# How an Antibody Fv Meets a DUF2442 Domain

The target is a bacterial DUF2442 domain-containing protein, a family whose name marks its function as unknown. The binder is an antibody Fv, a heavy-chain and a light-chain variable domain, and residues are numbered sequentially along each chain.

Target sequence: MLHLIDAKYVSDYRIWVSFDDGSDGVVNLSNLLKGPIFEPLKEFDQFKAFTVDPELETVVWSNGADLAPEFLKAHLEPNH

Starting design: VH: QVQLQESGAEVMKPGASVKISCKATGYTFTRYKMEWVKQRPGHGLEWIGEIKPKDGSTYYNEKFKGKATFTADTSSNTAYMQLSSLTSEDSAVYYCARGWNIFDYWGQGTTLTVSS VL: DIELTQSPATLSVTPGDSVSLSCRASQSVDVHLHWYQQKSHESPRLLIKYLHLSESGIPSRFSGSGSGTDFTLSINSVETEDFGMYFCQQIYSKPRTFGGGTKLEIK

A model of the two together, with the target as the first chain:
Amino acid sequence: MLHLIDAKYVSDYRIWVSFDDGSDGVVNLSNLLKGPIFEPLKEFDQFKAFTVDPELETVVWSNGADLAPEFLKAHLEPNH
Amino acid sequence: QVQLQESGAEVMKPGASVKISCKATGYTFTRYKMEWVKQRPGHGLEWIGEIKPKDGSTYYNEKFKGKATFTADTSSNTAYMQLSSLTSEDSAVYYCARGWNIFDYWGQGTTLTVSS
Amino acid sequence: DIELTQSPATLSVTPGDSVSLSCRASQSVDVHLHWYQQKSHESPRLLIKYLHLSESGIPSRFSGSGSGTDFTLSINSVETEDFGMYFCQQIYSKPRTFGGGTKLEIK
């Protein structure tokens, strides 16, 4: 089972993530913040206020939004 | 804690081959790539390439194809780099580093001296 | 290959000075730019990843900035343990490449 180790805000709607399988990278969420729970996160101050929940081991926002580690990994920007 | 321990310094003659080892402890060896980097005075740091210990797949910087060969032994958690047909241009310090996209832990370096 | 050009080659400063080290890429590397420190007789140490993200345990006096092709490592109030070499690295494409380095030395 994949777990998130760390996540940091990079720029725009992009975050850096690292996983317990050793992989890391940048995820661009600009087109992935869809639905009522994610809509408030389009405000940058709200978007940047995520944390890594130590029990869920994934990205969470205070309004209850979260993103699964497998989802984040599937959307890593490709290497060139 | 993560540690990468490289083999000791080598003095070699031109035309010989050498195999540098990098033993990993403190993490799951098969979860990370192992990167190899060359450092010479006046040439800075040069990325040689990488190996995925999980499946043995490799990627080489074109400048080092035919010069460097990577292997990994998952039973001993050790990565290897062989350098062939040594010349004085191969005299350098060689580092292993744990990576994917960030090289967060480095070995202590292996000094190779090739003298005629 | 993406070329990284660091300037200046050498910075001579007194402890307590603040400095900026430049790294310029031959083409955009987006945010895929890292900074390493290498002290005399040591291996490189990751300082800053992905443009401006501090690695764990790195003092707050180190910061990164820039965009696309033009990047800066800033050291606010240099301490004696900061003297050494600084390298930028791009991971936008393979081969991974490093800048030629900036030597930070005592004046």

How does the starting design sit? It covers a strand surface and the loops beside it. The light chain does much of the work. Its Tyr50, Lys49 and Leu53 gather around target Trp16, His52 and Val31 meet target Val10, Asp30 forms a salt bridge with target Arg14, and Tyr92 and Ser93 reach target His80. The heavy chain takes the glycine-rich stretch: Arg31 at target Asp20 and Asp21, Tyr32 and Trp100 at target Gly22, Asn101 at target Asp24.

Every structure and every verdict on binding below is a prediction drawn from a scored model of the interface, not a measurement.

## The light-chain third loop at His80

Q: Light-chain Tyr92 lies against target His80 and also bonds to it, backbone to backbone. What happens with the edit Y92R, a long charged side chain in place of an aromatic one?

A: Computed binding hardly moves, and the running best stays as it is. The backbone-to-backbone bond survives while the side-chain contact goes, and heavy-chain Asn101 picks up a hydrogen bond to target Asn79. The tyrosine's contact probably counts for little here.

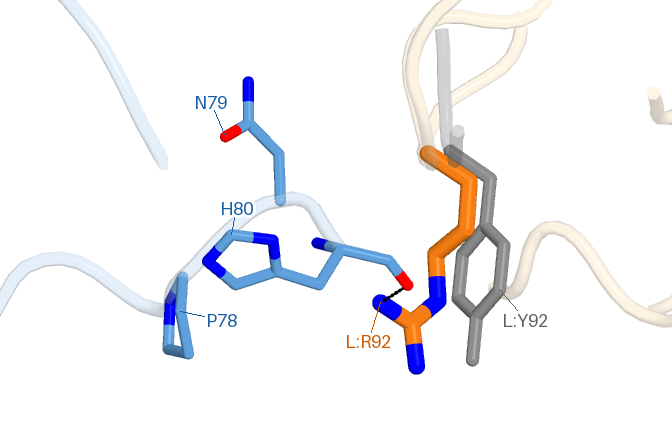
Light-chain Y92R near target Pro78, Asn79 and His80, with the old side chain in gray, the new one in orange and the target's residues in blue. Each close-up shows one of several predicted models, with close polar atoms joined by dashes; the text counts only contacts that most of the models share.

## The first loops of both chains

Q: Two edits now arrive together, heavy-chain R31N and light-chain H32Y. Arg31 hydrogen-bonds through its side chain to the backbone of target Asp20 and touches Asp21; His32 only grazes target Arg14, Val26 and Glu77. Does the pair help or hurt?

A: This mutant is predicted to boost binding by a wide margin, and it becomes the running best. Heavy-chain Asn31 keeps Asp21 but gives up the bond to Asp20, and heavy-chain Trp100 loses its bond to the backbone of Gly22. Light-chain Tyr32 now rests on target Val26 and hydrogen-bonds to Glu77. A tyrosine plausibly suits a spot with both a greasy and an acidic neighbor, but the gain belongs to the pair, since neither edit is tested alone.

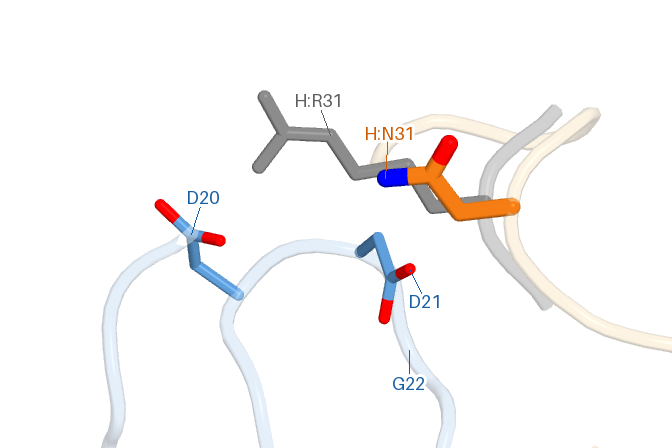
Heavy-chain R31N near target Asp20, Asp21 and Gly22.

## Around Trp16, Gly22 and His80

Q: Light-chain Tyr50, in the second loop, lies against target Trp16 and Val26 and hydrogen-bonds to Asp24. Could an arginine, the edit Y50R, take over?

A: By the model, this mutant is far less likely to bind, so the edit is dropped. No trustworthy placement of Arg50 emerges, so its contacts can't be read. The likely trouble is the loss of an aromatic ring beside Trp16 and Val26.

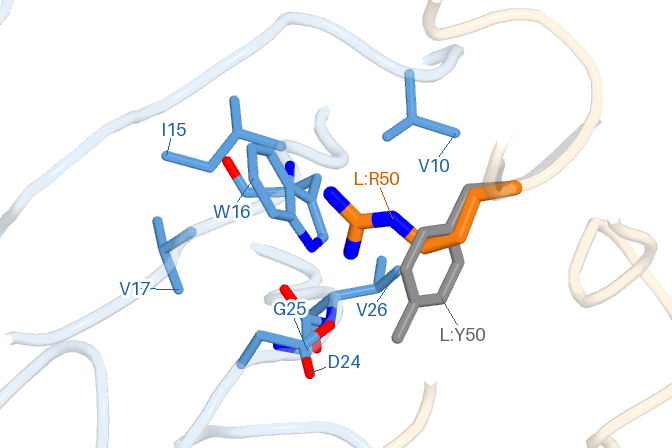
Light-chain Y50R, laid onto the earlier design's pose, near target residues including Trp16, Asp24 and Val26.

Q: Next come heavy-chain Y32A and light-chain K49Y. Heavy-chain Tyr32 covers target Gly22, and light-chain Lys49, a framework residue, lies along target Trp16. What does the combination do?

A: Computed binding goes down, and the running best holds. Light-chain Tyr49 still meets Trp16, but heavy-chain Ala32 makes no lasting contact, presumably because it is too small to reach Gly22. That points toward the heavy-chain edit without proving it, as the two were made together.

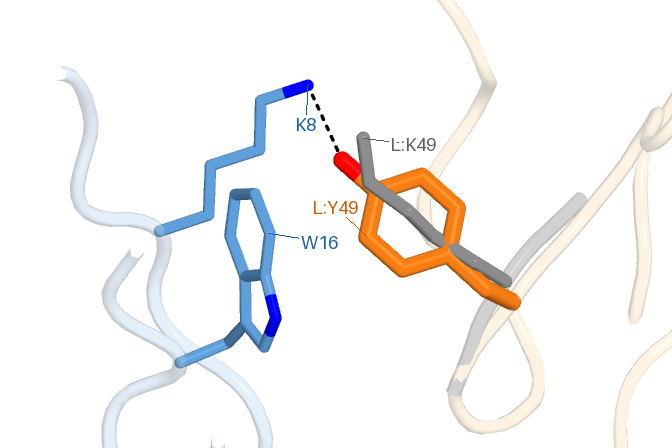
Light-chain K49Y near target Lys8 and Trp16.

Q: Suppose the same two positions become Gln32 in the heavy chain and Leu49 in the light chain, edits Y32Q and K49L. Is a longer polar side chain at Gly22 a better answer?

A: Again the mutant is less likely to bind, by the model, and is not kept. Yet Gln32 stays against Gly22 and adds a side-chain hydrogen bond to its backbone, while Leu49 keeps Trp16. Elsewhere, the backbone of light-chain Ser54 gains a bond to target Lys8, and light-chain Ser93 lets go of His80. These contacts don't clearly explain the drop, nor do they say which edit is to blame.

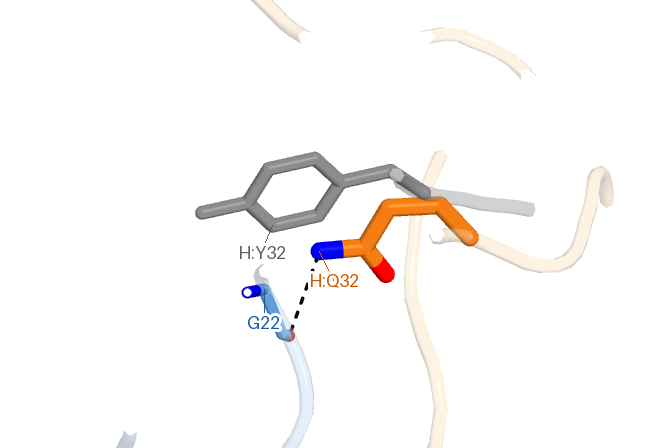
Heavy-chain Y32Q near target Gly22.

Q: Back at light-chain position 92, the edit Y92F keeps the ring and removes only the hydroxyl. Does that matter?

A: The prediction is essentially level with the running best, which stays in place. Phe92 has only faint contact with target Asn79 and His80, and the backbone bond to His80 is gone. As with arginine here, the model seems tolerant of what this position carries.

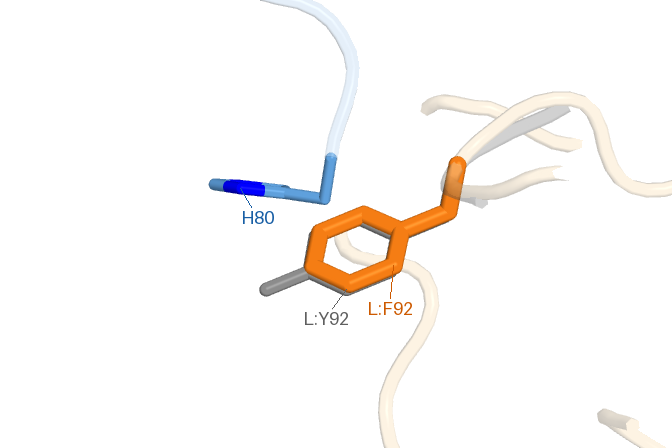
Light-chain Y92F near target His80.

Q: Now light-chain position 49 changes alone, with the edit K49P. Can proline stand in for the lysine that lies along target Trp16?

A: It is predicted to diminish binding severely, and the edit goes no further. Pro49 makes no lasting contact with the target, and neighboring Leu53 loses its hold on Lys8. Proline's short, rigid side chain probably can't cover Trp16 as lysine, tyrosine and leucine all do.

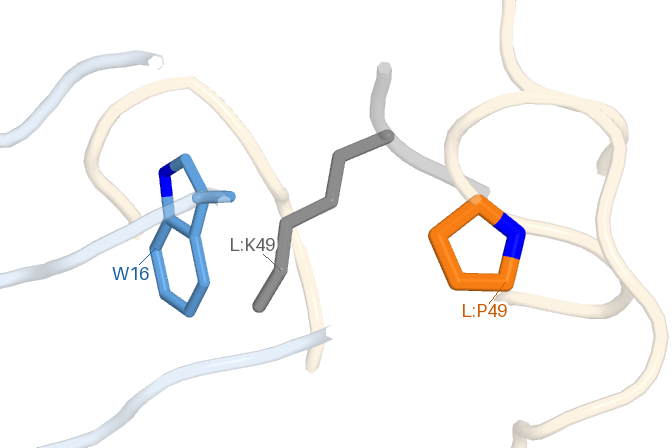
Light-chain K49P near target Trp16.

## The heavy-chain loops and light-chain Tyr50

Q: In the running best, heavy-chain Trp100, in the third loop, lies against target Ser23. What if this big ring gives way to a small polar side chain, the edit W100N?

A: Computed binding goes up, and this mutant becomes the running best. Asn100 hydrogen-bonds through its side chain to the backbone of Gly22, although light-chain Ser93 loses its contact with His80. A compact polar group may simply suit this polar stretch better than a bulky, greasy one.

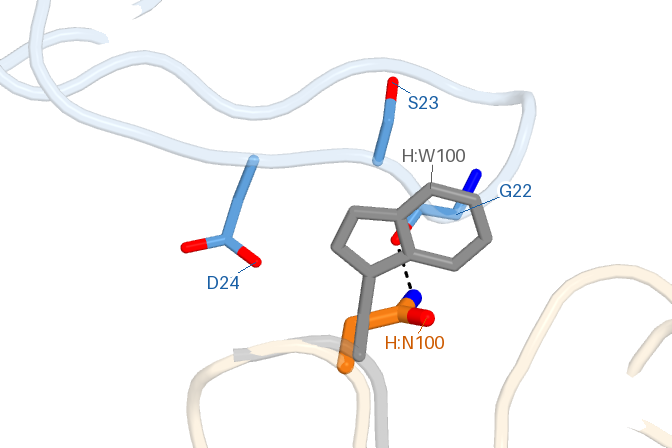
Heavy-chain W100N near target Gly22, Ser23 and Asp24.

Q: Light-chain Tyr50 returns, this time with the edit Y50S. Would a small hydroxyl-bearing residue be enough?

A: No: predicted binding falls a long way, and the running best is unchanged. The model gives Ser50 no dependable position, so there are no new contacts to interpret. Serine has a hydroxyl but no ring, and the missing bulk is the likelier problem.

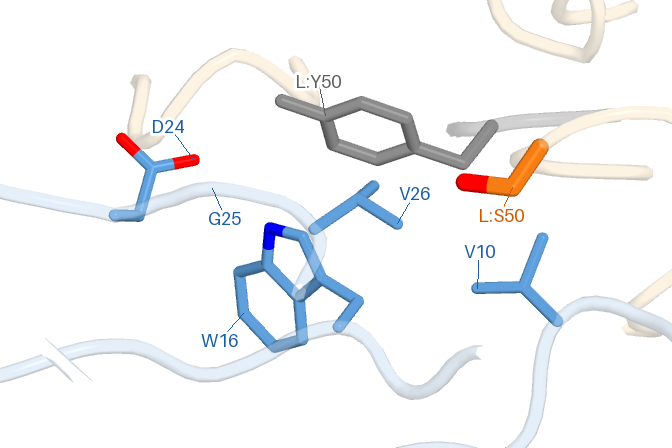
Light-chain Y50S near target residues including Val10, Trp16, Asp24 and Val26.

Q: What about a greasy side chain without a ring, the edit Y50L?

A: This mutant is less likely to bind, by the model, though the fall is milder than with arginine or serine, and it is set aside. Leu50 still rests on Trp16 but loses both Val26 and the hydrogen bond to Asp24. Greasiness alone appears to do only part of tyrosine's job.

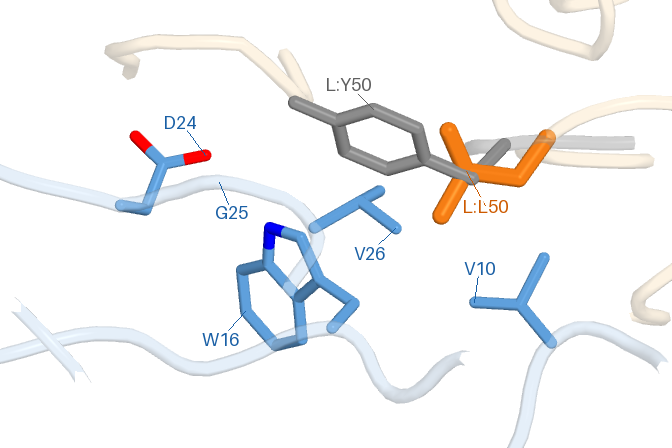
Light-chain Y50L near target residues including Val10, Trp16, Asp24 and Val26.

Q: Heavy-chain Lys33, in the first loop, has no lasting contact with the target. Does reversing its charge, with the edit K33D, change anything?

A: It is predicted to boost binding, and the mutant becomes the running best. Asp33 makes no lasting contact either, so the contacts leave this gain unexplained.

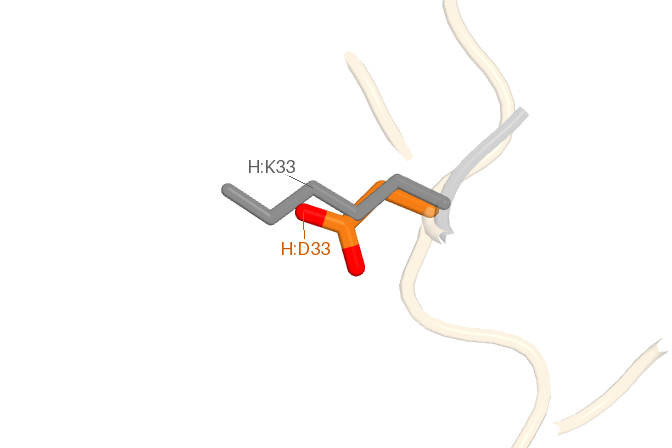
Heavy-chain K33D, with no target residue close enough to be drawn.

Q: Heavy-chain Asn100 now has no steady contact of its own in the running best. Should the tryptophan come back, as the edit N100W?

A: Computed binding goes down, so asparagine stays. The restored Trp100 does find a contact, lying against target Asn79, but a large greasy ring against a polar residue is probably a poor exchange. More contact is not automatically better.

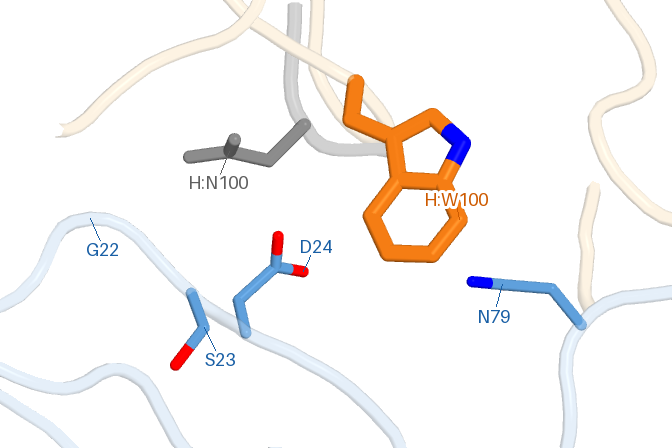
Heavy-chain N100W near target Gly22, Ser23, Asp24 and Asn79.

## The light-chain loops and heavy-chain Tyr32

Q: Two light-chain edits come together in the first loop, D30R and Y32F. Asp30 forms a salt bridge with target Arg14 but sits near the like-charged Glu77; Tyr32 rests on Val26 and bonds to Glu77. How does the pair fare?

A: Predicted binding drops steeply, and neither edit is carried forward. The model cannot place either new side chain with confidence. Arginine facing Arg14 would set like charges against each other, a plausible cause, but the effect of losing tyrosine's hydroxyl isn't separated from it.

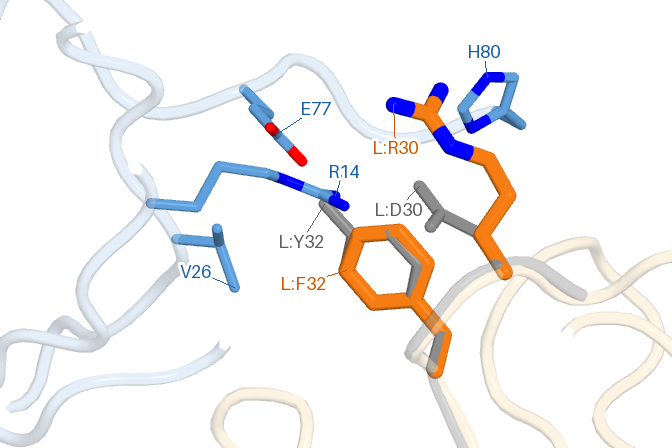
Light-chain D30R and Y32F, laid onto the earlier design's pose, near target Arg14, Val26, Glu77 and His80.

Q: Light-chain Leu53 nestles against target Lys8 and Trp16. Is a larger aromatic side chain, the edit L53F, an improvement?

A: The model expects much weaker binding, and leucine is retained. Phe53 keeps Lys8 and reaches Val10 but leaves Trp16. Contacts also vanish elsewhere: heavy-chain Tyr32 with Gly22, light-chain Val31 with Arg14, and light-chain His52 with Val10. The bigger ring probably fits poorly in leucine's space.

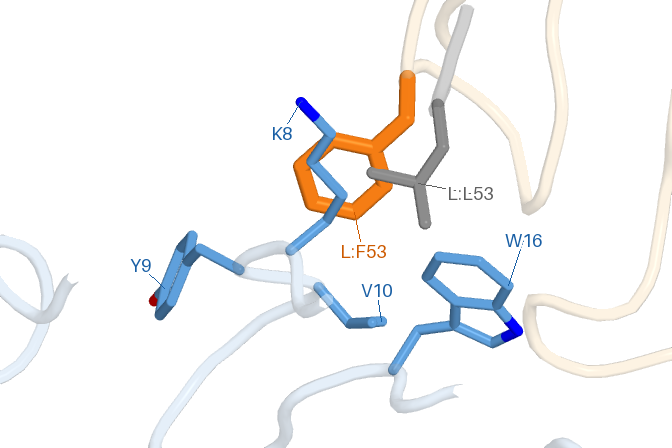
Light-chain L53F near target Lys8, Tyr9, Val10 and Trp16.

Q: The edit Y50F takes only the hydroxyl from light-chain Tyr50. How much was the hydrogen bond to target Asp24 worth?

A: Very little, it seems: computed binding is about the same, and the running best stands. Phe50 keeps both Trp16 and Val26 and loses only the bond to Asp24. The ring appears to matter more than the hydroxyl.

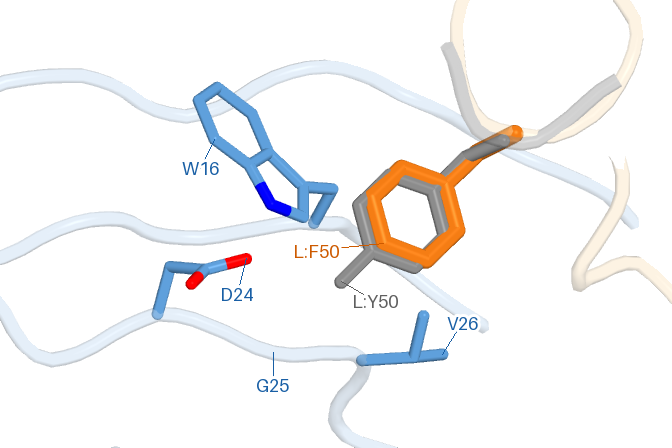
Light-chain Y50F near target Trp16, Asp24, Gly25 and Val26.

Q: And if light-chain position 50 receives a proline, the edit Y50P?

A: The mutant is far less likely to bind, by the model, and is discarded. Its placement is too uncertain to read contacts from. Like serine and arginine, proline offers no aromatic ring for Trp16 and Val26.

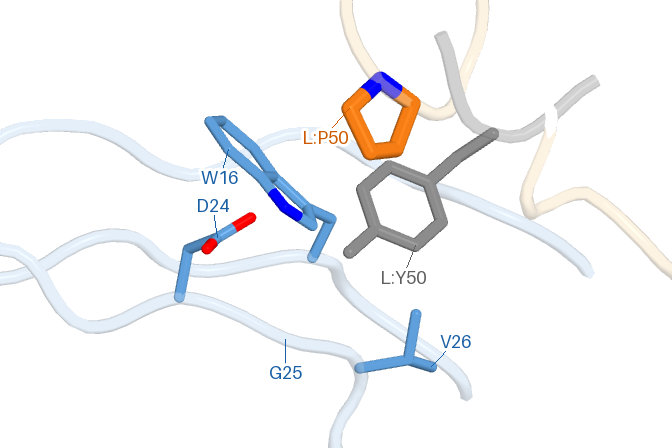
Light-chain Y50P near target Trp16, Asp24, Gly25 and Val26.

Q: Light-chain D30Y comes with light-chain K94H, a third-loop edit at a residue that just brushes target His80. Can the interface do without the acid at position 30?

A: Together, the edits are predicted to diminish binding greatly, and both are left behind. Tyr30 has no lasting contact, so the salt bridge to Arg14 disappears, while His94 brushes His80 much as Lys94 did. Losing the charge pairing is the likelier cause, though the edits weren't separated.

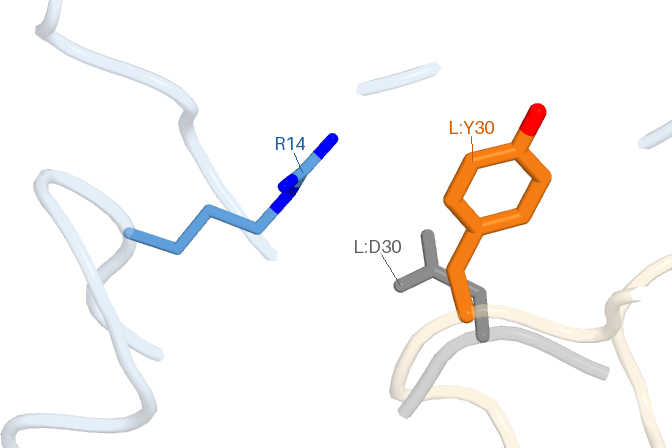
Light-chain D30Y near target Arg14.

Q: Finally, heavy-chain Y32H is paired with light-chain D30G. Does a smaller ring at Gly22 make up for an empty place at Arg14?

A: Computed binding goes down, and the running best keeps both original residues. Heavy-chain His32 still covers Gly22, but Gly30 has no side chain with which to hold Arg14. The missing salt bridge is a reasonable suspect, not a proven one.

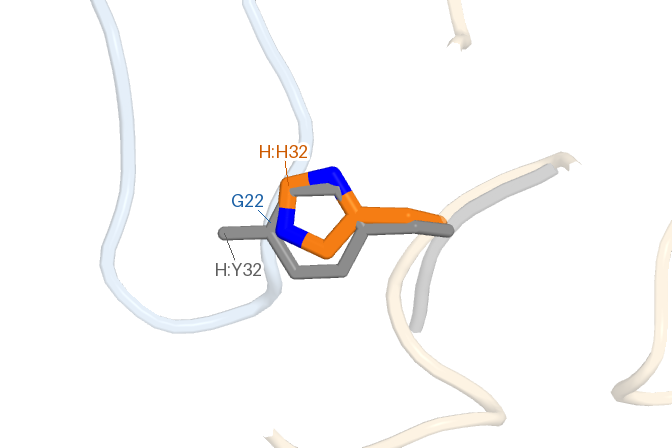
Heavy-chain Y32H near target Gly22.

## The final design

The overall best carries four edits: heavy-chain R31N, K33D and W100N, and light-chain H32Y. Its predicted binding is far stronger than the starting design's, and its modeled interface is confident.

Final design: VH: QVQLQESGAEVMKPGASVKISCKATGYTFTNYDMEWVKQRPGHGLEWIGEIKPKDGSTYYNEKFKGKATFTADTSSNTAYMQLSSLTSEDSAVYYCARGNNIFDYWGQGTTLTVSS VL: DIELTQSPATLSVTPGDSVSLSCRASQSVDVYLHWYQQKSHESPRLLIKYLHLSESGIPSRFSGSGSGTDFTLSINSVETEDFGMYFCQQIYSKPRTFGGGTKLEIK

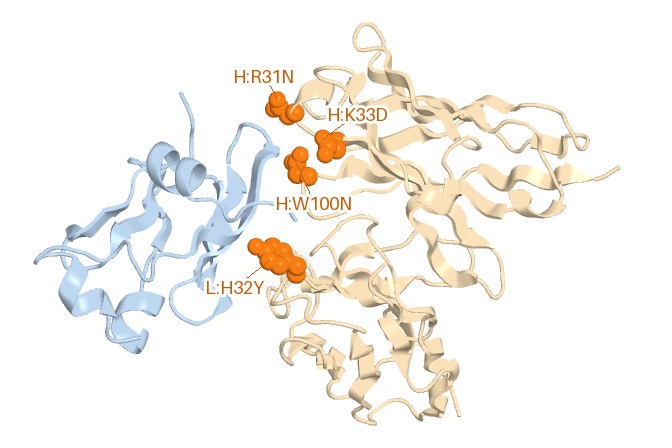
The whole final complex, with the target in pale blue, the binder in pale orange and the side chains that differ from the start as orange spheres.

## What this target wants from a binder

The predictions favor a light chain built around target Trp16. Position 50 needs an aromatic ring: tyrosine and phenylalanine are about equal, leucine is weaker, and arginine, serine and proline are to be avoided. Position 53 favors leucine over phenylalanine. Position 49 needs a side chain that reaches Trp16, which proline does not; tyrosine and leucine reach it, but were tried only beside heavy-chain edits.

At target Arg14, the predictions favor an acid at light-chain position 30. Arginine, tyrosine and glycine all accompany losses there, though always with a second edit. Light-chain Tyr32 suits Val26 and Glu77, with similar doubt because it too was only changed in pairs. Light-chain position 92 is forgiving.

On the heavy chain, asparagine beats tryptophan at position 100 in both directions tested. Tyr32 is the safest choice at Gly22, since alanine, glutamine and histidine all came with declines, each alongside another edit. Asn31 arrived as half of a successful pair, and Asp33 helps for reasons the contacts don't show. The broader lesson is to match the chemistry of each patch: a ring for the greasy strand surface, an acid for the arginine, and compact polar groups near the glycine turn.